# Nanobody substitutions against a Haloferax pterin cluster protein

The target was a pterin cluster protein from an unclassified Haloferax, or possibly one domain of it.

Target sequence: MTTTVEVNLTGHVRSAAGTHQVEFTFAGETLRAFLDAFFEAYDVRDLVIAEREADATTRGWARVEQPPGTWRKNPEGEQTRPYARVLVNGVFNENLDGFDTLLEDGDRVALMKPFLYCV

Starting nanobody, numbered sequentially along the chain: QVQLVESGGGLVQAGGSLRLSCAASGFTGPILNMAWYRQAPGKEREWVAAIDSGNGRIKYADSVKGRFTISRDNAKNTVYLQMNSLKPEDTAVYYCYVFDDDEYWGQGTQVTVSA

Computed backbone of the complex, before any changes:
Amino acid sequence: MTTTVEVNLTGHVRSAAGTHQVEFTFAGETLRAFLDAFFEAYDVRDLVIAEREADATTRGWARVEQPPGTWRKNPEGEQTRPYARVLVNGVFNENLDGFDTLLEDGDRVALMKPFLYCV
Amino acid sequence: QVQLVESGGGLVQAGGSLRLSCAASGFTGPILNMAWYRQAPGKEREWVAAIDSGNGRIKYADSVKGRFTISRDNAKNTVYLQMNSLKPEDTAVYYCYVFDDDEYWGQGTQVTVSA
Repeated sequence: MTTTVEVNLTGHVRSAAGTHQVEFTFAGETLRAFLDAFFEAYDVRDLVIAEREADATTRGWARVEQPPGTWRKNPEGEQTRPYARVLVNGVFNENLDGFDTLLEDGDRVALMKPFLYCV
Repeated sequence: QVQLVESGGGLVQAGGSLRLSCAASGFTGPILNMAWYRQAPGKEREWVAAIDSGNGRIKYADSVKGRFTISRDNAKNTVYLQMNSLKPEDTAVYYCYVFDDDEYWGQGTQVTVSA
């Protein structure tokens, strides 16, 4: 089974990948399967997925007075969970089923990185 | 410069209706996604509805499905949220969210639903 999505790349992910937008076909139907396949094709995993808290925190988040969203650490005493900012059709994946979110042909997946604030 | 201007919030009785608007300006490229989020006092921000301009797909949070309708006027770059059958638990600040090559948040509009 294959799924085809429209991928949008922003900020540093866009710069690293060399494109803003690409139609991408992968085997499977989950956001996880998409990400696994996409990172084999484009070397941007470290910009999209943070394995540790230090890798996920950027200065750009701290500079907004009242940010609409809240970045969160892993619960105390648990293994570090991946941190990612991925949109499916304009919805952050944590408001869906996370990486287990089912994708359909023609869905839009946006890959984001927290802002790097330039002083 | 990019601006998002929300309007249409206010005080309404339970069972009533409100229509929110978010006018987007200052964008130089196509707007890909427009969405509404909300945040009640003491709670985390939650997603409400989204519309994708490219594929035309519309999604709703389960808590509002059947009661809220998101729509877009492409000529005006404006997204609407028609809120019907309002409940006290819908009380929140409603934020417009726009994604193109970057993400943008509005300043929010207060919706208060009295019992």

All structures and outcomes here came from computational prediction, not measurement, and real binding may differ.

## Step 1: asparagine 55 to histidine

Changing asparagine 55 to histidine in CDR2 made the nanobody less likely to bind, by the model. Asn55 had hydrogen bonded to the target's Asn89 and Gly106 backbone, whereas the variant could not be placed reliably. The larger ring probably could not reproduce the amide's bonding geometry. The starting design remained the running best.

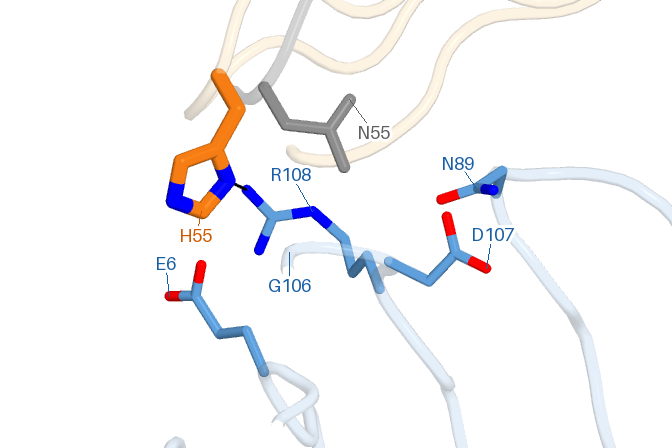
Asparagine 55 (gray) to histidine (orange), with target residues in blue, including Asn89, Gly106 and Arg108. Dashes in these pictures mark polar contacts in a single prediction; the description keeps to bonds found in a majority of the models.

## Step 2: aspartate 52 to isoleucine

With aspartate 52 changed to isoleucine in CDR2, the model judged binding less likely. Asp52 had rested against the target's Arg108 and formed a salt bridge with it. Isoleucine has no charge to offer an arginine, which may explain why no dependable binding position emerged.

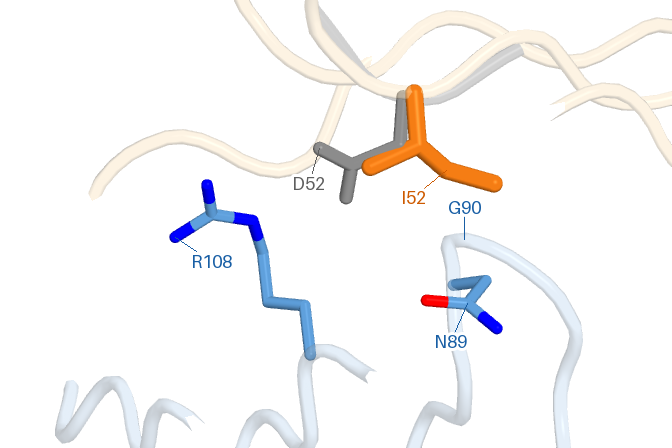
Aspartate 52 to isoleucine, beside target Asn89, Gly90 and Arg108.

## Step 3: alanine 50 to leucine

Alanine 50 to leucine, also in CDR2, lowered the predicted likelihood of binding. The alanine had only grazed the target's Asn89 and Val91, and with leucine the arrangement of the complex became uncertain. A light contact need not mean spare room, and the branched side chain may have crowded its neighbours.

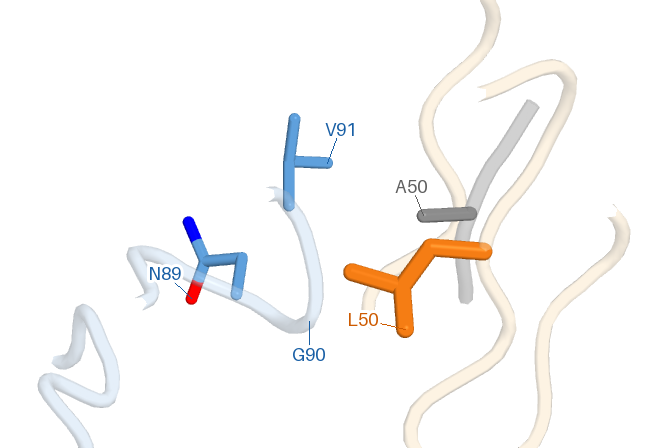
Alanine 50 to leucine, near target Asn89, Gly90 and Val91.

## Step 4: asparagine 33 to arginine

The model rated the nanobody less likely to bind after asparagine 33 to arginine in CDR1. Asn33 had lain against the target's Gly90, while the variant had no convincing fit. Glycine lets a partner come close to the backbone, so a long, charged side chain was probably hard to accommodate.

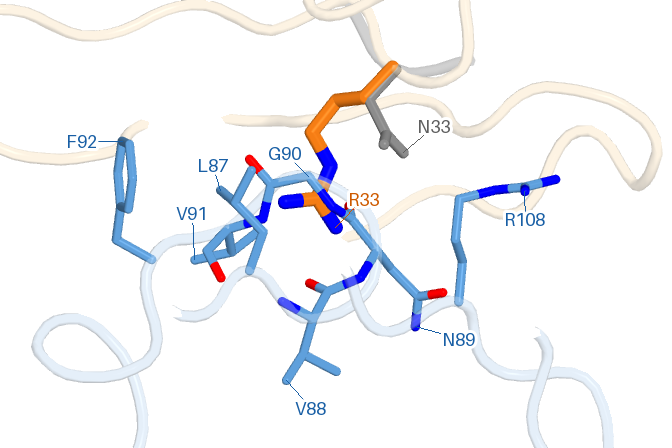
Asparagine 33 to arginine, with target Leu87 through Phe92 and Arg108.

## Step 5: aspartate 52 to arginine

Aspartate 52 to arginine made binding less likely in the prediction. The substitution reversed the charge that had paired with the target's Arg108, and the model could no longer position the nanobody with confidence. Repulsion between the arginines, along with the added bulk, was a plausible cause.

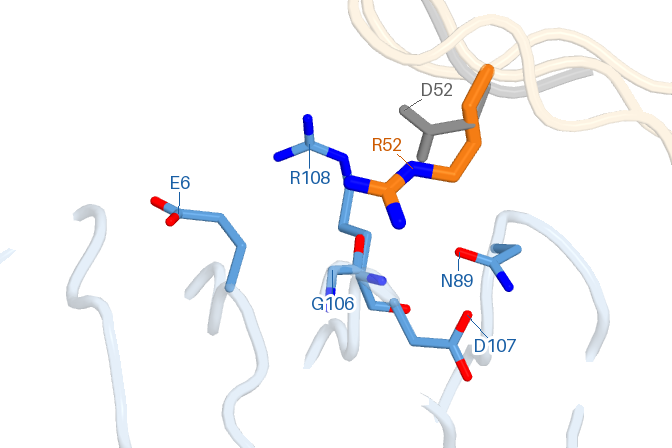
Aspartate 52 to arginine, near target Asn89, Asp107 and Arg108.

## Step 6: tyrosine 97 to lysine

In CDR3, tyrosine 97 to lysine gave a design that the model found less likely to bind. The ring had contacted the target's Leu87 and Phe92, and no trustworthy complex was obtained with lysine. Bringing a positive charge up to these hydrophobic residues may have been costly.

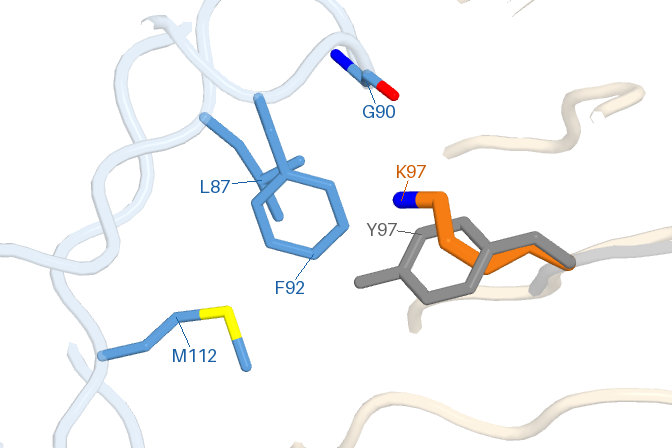
Tyrosine 97 to lysine, with target Leu87, Gly90, Phe92 and Met112.

## Step 7: arginine 57 to serine

The predicted chance of binding fell when arginine 57 was changed to serine in CDR2. Arg57 had formed salt bridges with the target's Glu104 and Asp107 and a hydrogen bond to its Asp105 backbone. Short, neutral serine presumably could not engage this acidic stretch, and the variant's placement was unreliable.

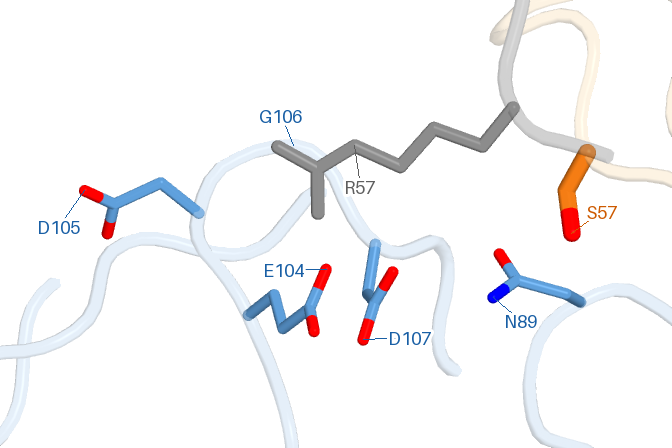
Arginine 57 to serine, with target Asn89 and Glu104 through Asp107.

## Step 8: asparagine 55 to alanine

Trimming asparagine 55 to alanine left the nanobody less likely to bind, according to the model. The amide that had bonded to the target's Asn89 and Gly106 backbone was gone, and no clear binding mode remained. Since alanine adds no bulk, the result suggested that the amide itself was useful.

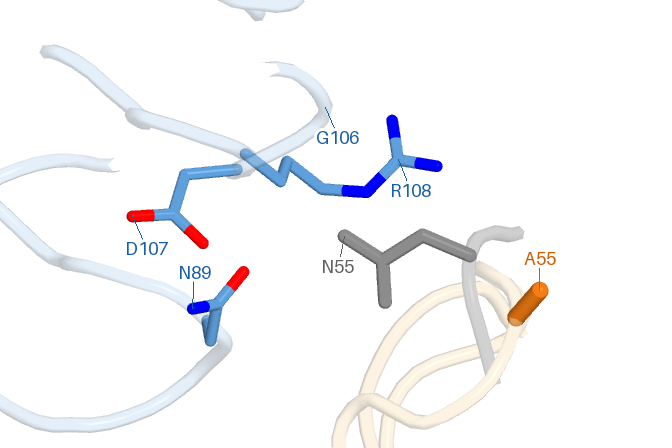
Asparagine 55 to alanine, beside target Asn89, Gly106, Asp107 and Arg108.

## Step 9: aspartate 52 to glutamine

Aspartate 52 to glutamine reduced the modelled likelihood of binding. Glutamine is polar but cannot replace the salt bridge to the target's Arg108, and the complex was poorly defined. Together with the isoleucine and arginine results, this pointed to a need for a short, negatively charged side chain.

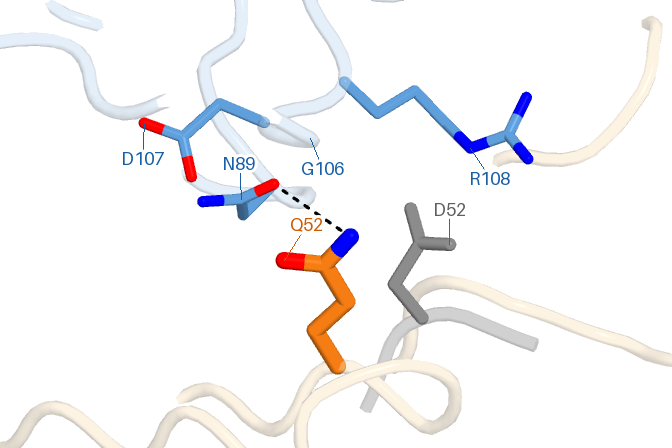
Aspartate 52 to glutamine, near target Asn89, Asp107 and Arg108.

## Step 10: asparagine 55 to tyrosine

A variant carrying asparagine 55 to tyrosine came out of the model as less likely to bind. It lacked a reliable orientation on the target. Tyrosine can hydrogen bond, but its hydroxyl lies far from the main chain, probably too far to take over asparagine's bonds to the target's Asn89 and Gly106.

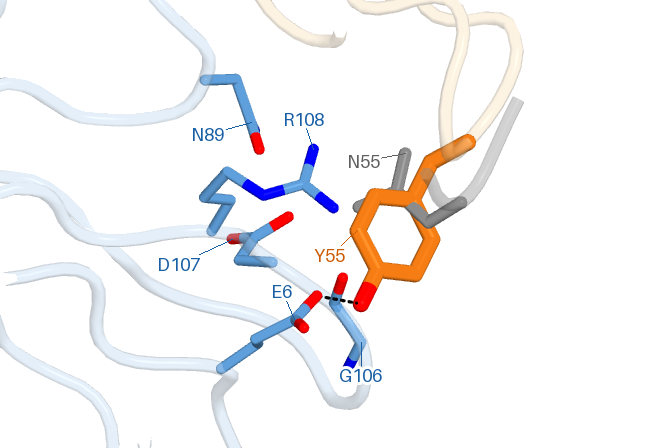
Asparagine 55 to tyrosine, with target Glu6, Asn89, Gly106 and Arg108.

## Step 11: alanine 50 to proline

Binding was computed to be less likely with alanine 50 changed to proline. Alanine's faint contact with the target's Asn89 and Val91 gave way to an uncertain complex. Proline restricts the backbone and removes its amide hydrogen, which may have distorted the start of CDR2. The running best was still the starting design.

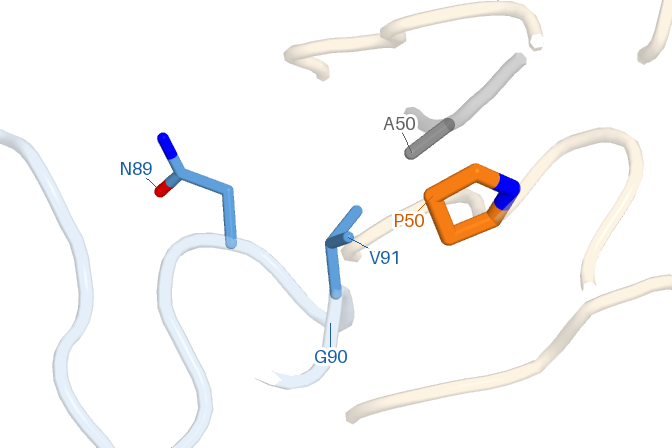
Alanine 50 to proline, beside target Asn89, Gly90 and Val91.

## Step 12: tyrosine 97 to asparagine

Tyrosine 97 to asparagine made the nanobody more likely to bind, by the model, and gave a new running best. Where tyrosine had leaned on the target's Leu87 and Phe92, asparagine only brushed Phe92. The nanobody shifted, so that its Phe99 gained contact with target Phe92 and left target Ala110, while its Glu103 came away from target Met112.

A small, neutral residue may have allowed a better overall seating without the length and charge of lysine.

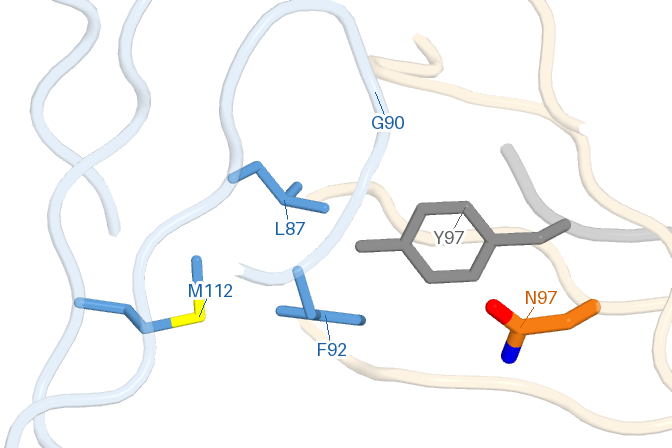
Tyrosine 97 to asparagine, with target Leu87, Gly90, Phe92 and Met112.

## Step 13: glycine 29 to phenylalanine

Glycine 29 to phenylalanine in CDR1 made predicted binding far less likely than for the running best, and was not kept. Gly29 had no consistent contact with the target, yet the variant could not be placed with any certainty. Direct contacts did not explain this, although the loop may have needed glycine's flexibility or small size.

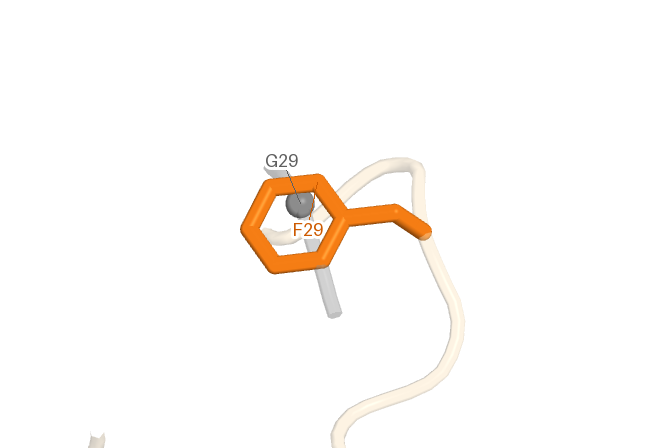
Glycine 29 to phenylalanine, with no target residue near enough to draw.

## Step 14: asparagine 33 to serine

The model judged binding more likely after asparagine 33 to serine, which joined Asn97 in the running best. Just before this step, Asn33 had both touched the target's Gly90 and hydrogen bonded to its backbone. Serine preserved those interactions and also met the target's Leu87 as the nanobody moved. The shorter side chain seemed to permit a closer approach while still supplying a polar group.

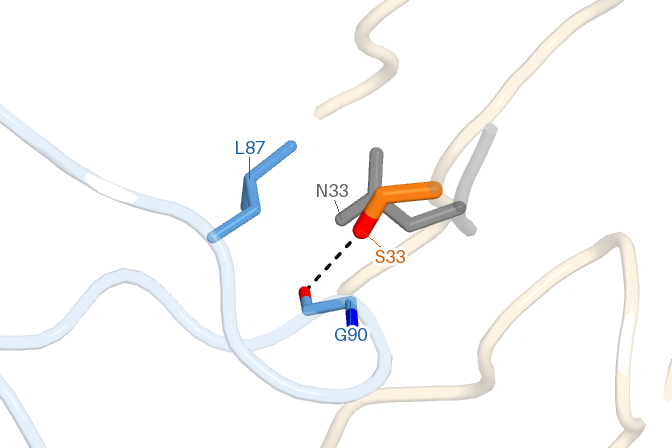
Asparagine 33 to serine, beside target Leu87 and Gly90.

## Step 15: serine 53 to threonine

With serine 53 changed to threonine in CDR2, the nanobody became far more likely to bind in the model, and the substitution was carried forward. Neither residue made a lasting contact with the target, so contacts did not account for the gain. Threonine's extra methyl group might have steadied the loop bearing the nanobody's Asp52, Asn55 and Arg57.

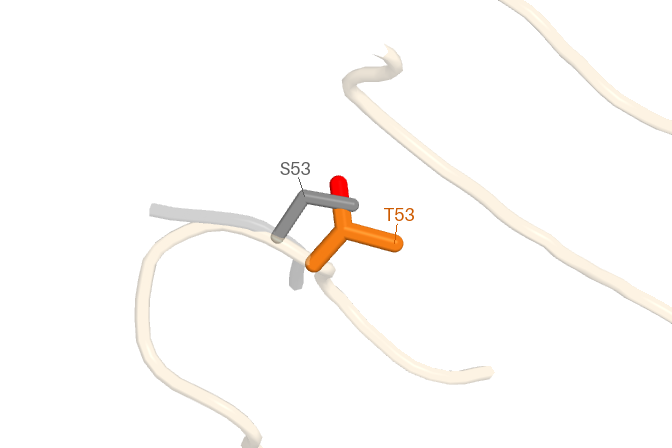
Serine 53 to threonine, with no target residue close enough to show.

## Step 16: asparagine 97 to tyrosine

Returning asparagine 97 to tyrosine, now alongside Ser33 and Thr53, made binding far less likely by the model, so Asn97 stayed. The ring pressed on the target's Phe92, which asparagine had only skimmed, and the nanobody changed position. Its Asn55 and Arg57 gained hydrogen bonds to the backbone of target Gly106 and Asp105, respectively, and its Phe99 reached target Ala110.

However, the nanobody's Ser33 lost its hold on target Leu87 and Gly90, including the hydrogen bond. The bulky ring may have propped CDR1 away from the surface, at a cost the new contacts did not repay.

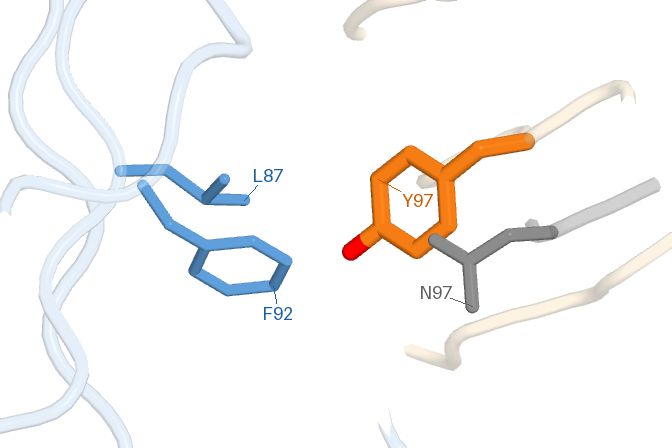
Asparagine 97 to tyrosine, near target Leu87 and Phe92.

## Step 17: phenylalanine 99 to leucine

Phenylalanine 99 to leucine in CDR3 lowered the predicted chance of binding, leaving the running best unchanged. Like phenylalanine, leucine contacted the target's Leu87, Phe92 and Met112. Elsewhere, the nanobody's Leu32 backbone gained a hydrogen bond to target Arg108, its Asn55 bonded to the target's Gly106 backbone, and its Arg57 settled against that glycine.

In exchange, the nanobody's Ser33 lost its contact with target Leu87 and its hydrogen bond to target Gly90, and Asn55 parted from target Arg108. The broader aromatic ring probably filled the hydrophobic patch better and helped keep Ser33 in place.

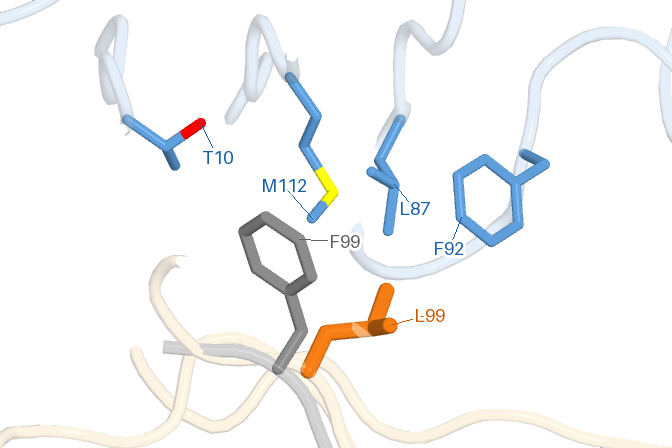
Phenylalanine 99 to leucine, with target Thr10, Leu87, Phe92 and Met112.

## Step 18: serine 33 to leucine

After serine 33 to leucine, the model rated the nanobody far less likely to bind, and serine was retained. Ser33 had fitted against the target's Leu87 and Gly90 and bonded to the Gly90 backbone, whereas the variant had no credible placement. Leucine's side chain cannot make that bond and, like arginine, was probably too large.

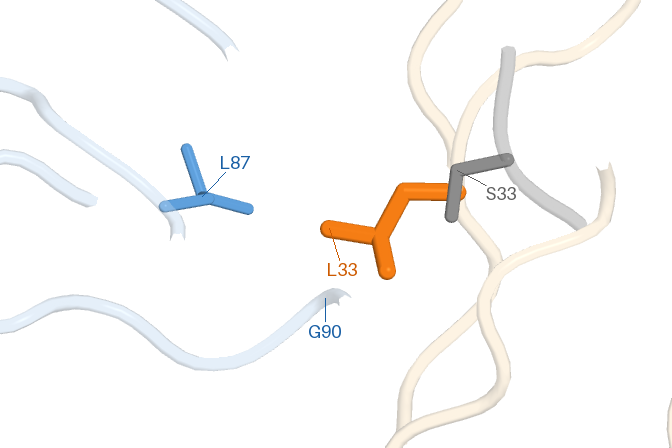
Serine 33 to leucine, beside target Leu87 and Gly90.

## Asparagine 33 to serine, serine 53 to threonine and tyrosine 97 to asparagine together

The best design overall came from step 15 and carried these three substitutions. By the model, it was far more likely to bind than the starting nanobody, and its interface was predicted with confidence.

Final sequence: QVQLVESGGGLVQAGGSLRLSCAASGFTGPILSMAWYRQAPGKEREWVAAIDTGNGRIKYADSVKGRFTISRDNAKNTVYLQMNSLKPEDTAVYYCNVFDDDEYWGQGTQVTVSA

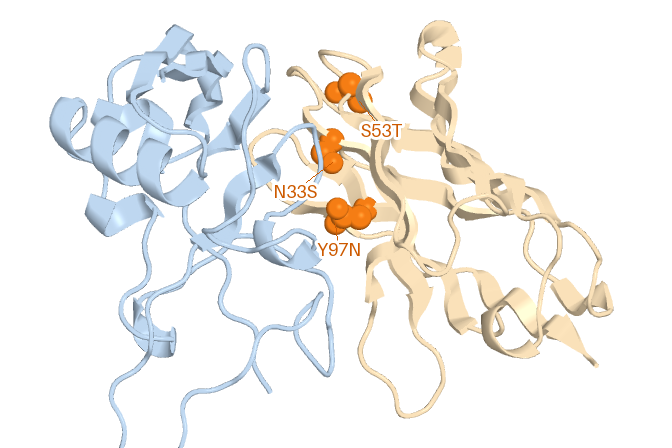
The whole final complex, with the target pale blue, the nanobody pale orange and the side chains that differ from the start as orange spheres.

## What the predictions favored against this target

In CDR2, the predictions favored matching charges and compact hydrogen bonding groups. In the final complex, the nanobody's Asp52 paired with target Arg108, its Arg57 paired with target Asp107, and its Asn55 bonded to target Asn89. Every replacement tried at these positions made predicted binding less likely.

The target's hydrophobic patch of Leu87, Phe92 and Met112 was better served by phenylalanine than by leucine at nanobody position 99. Nearby, the model preferred small, neutral, polar side chains: serine at 33, bonding to the target's Gly90 backbone, and asparagine at 97. Threonine was strongly favored over serine at 53, despite having no steady target contact.

Other contacts in the final design were never tested by substitution. The nanobody's Asp101 and Glu103 formed salt bridges with target Arg14 and Arg85, respectively. Its Trp47 and Lys59 lay against target Val91, its Tyr37 hydrogen bonded to target Asn95, and its Trp105 rested on target Pro68.

The predictions argued against large side chains at nanobody position 33, tyrosine or lysine at 97, leucine or proline in place of Ala50, phenylalanine in place of Gly29, and loss of the charges at 52 and 57. They appeared to reward a close fit around the target's Gly90 more than extra contact from a bulkier residue at 97.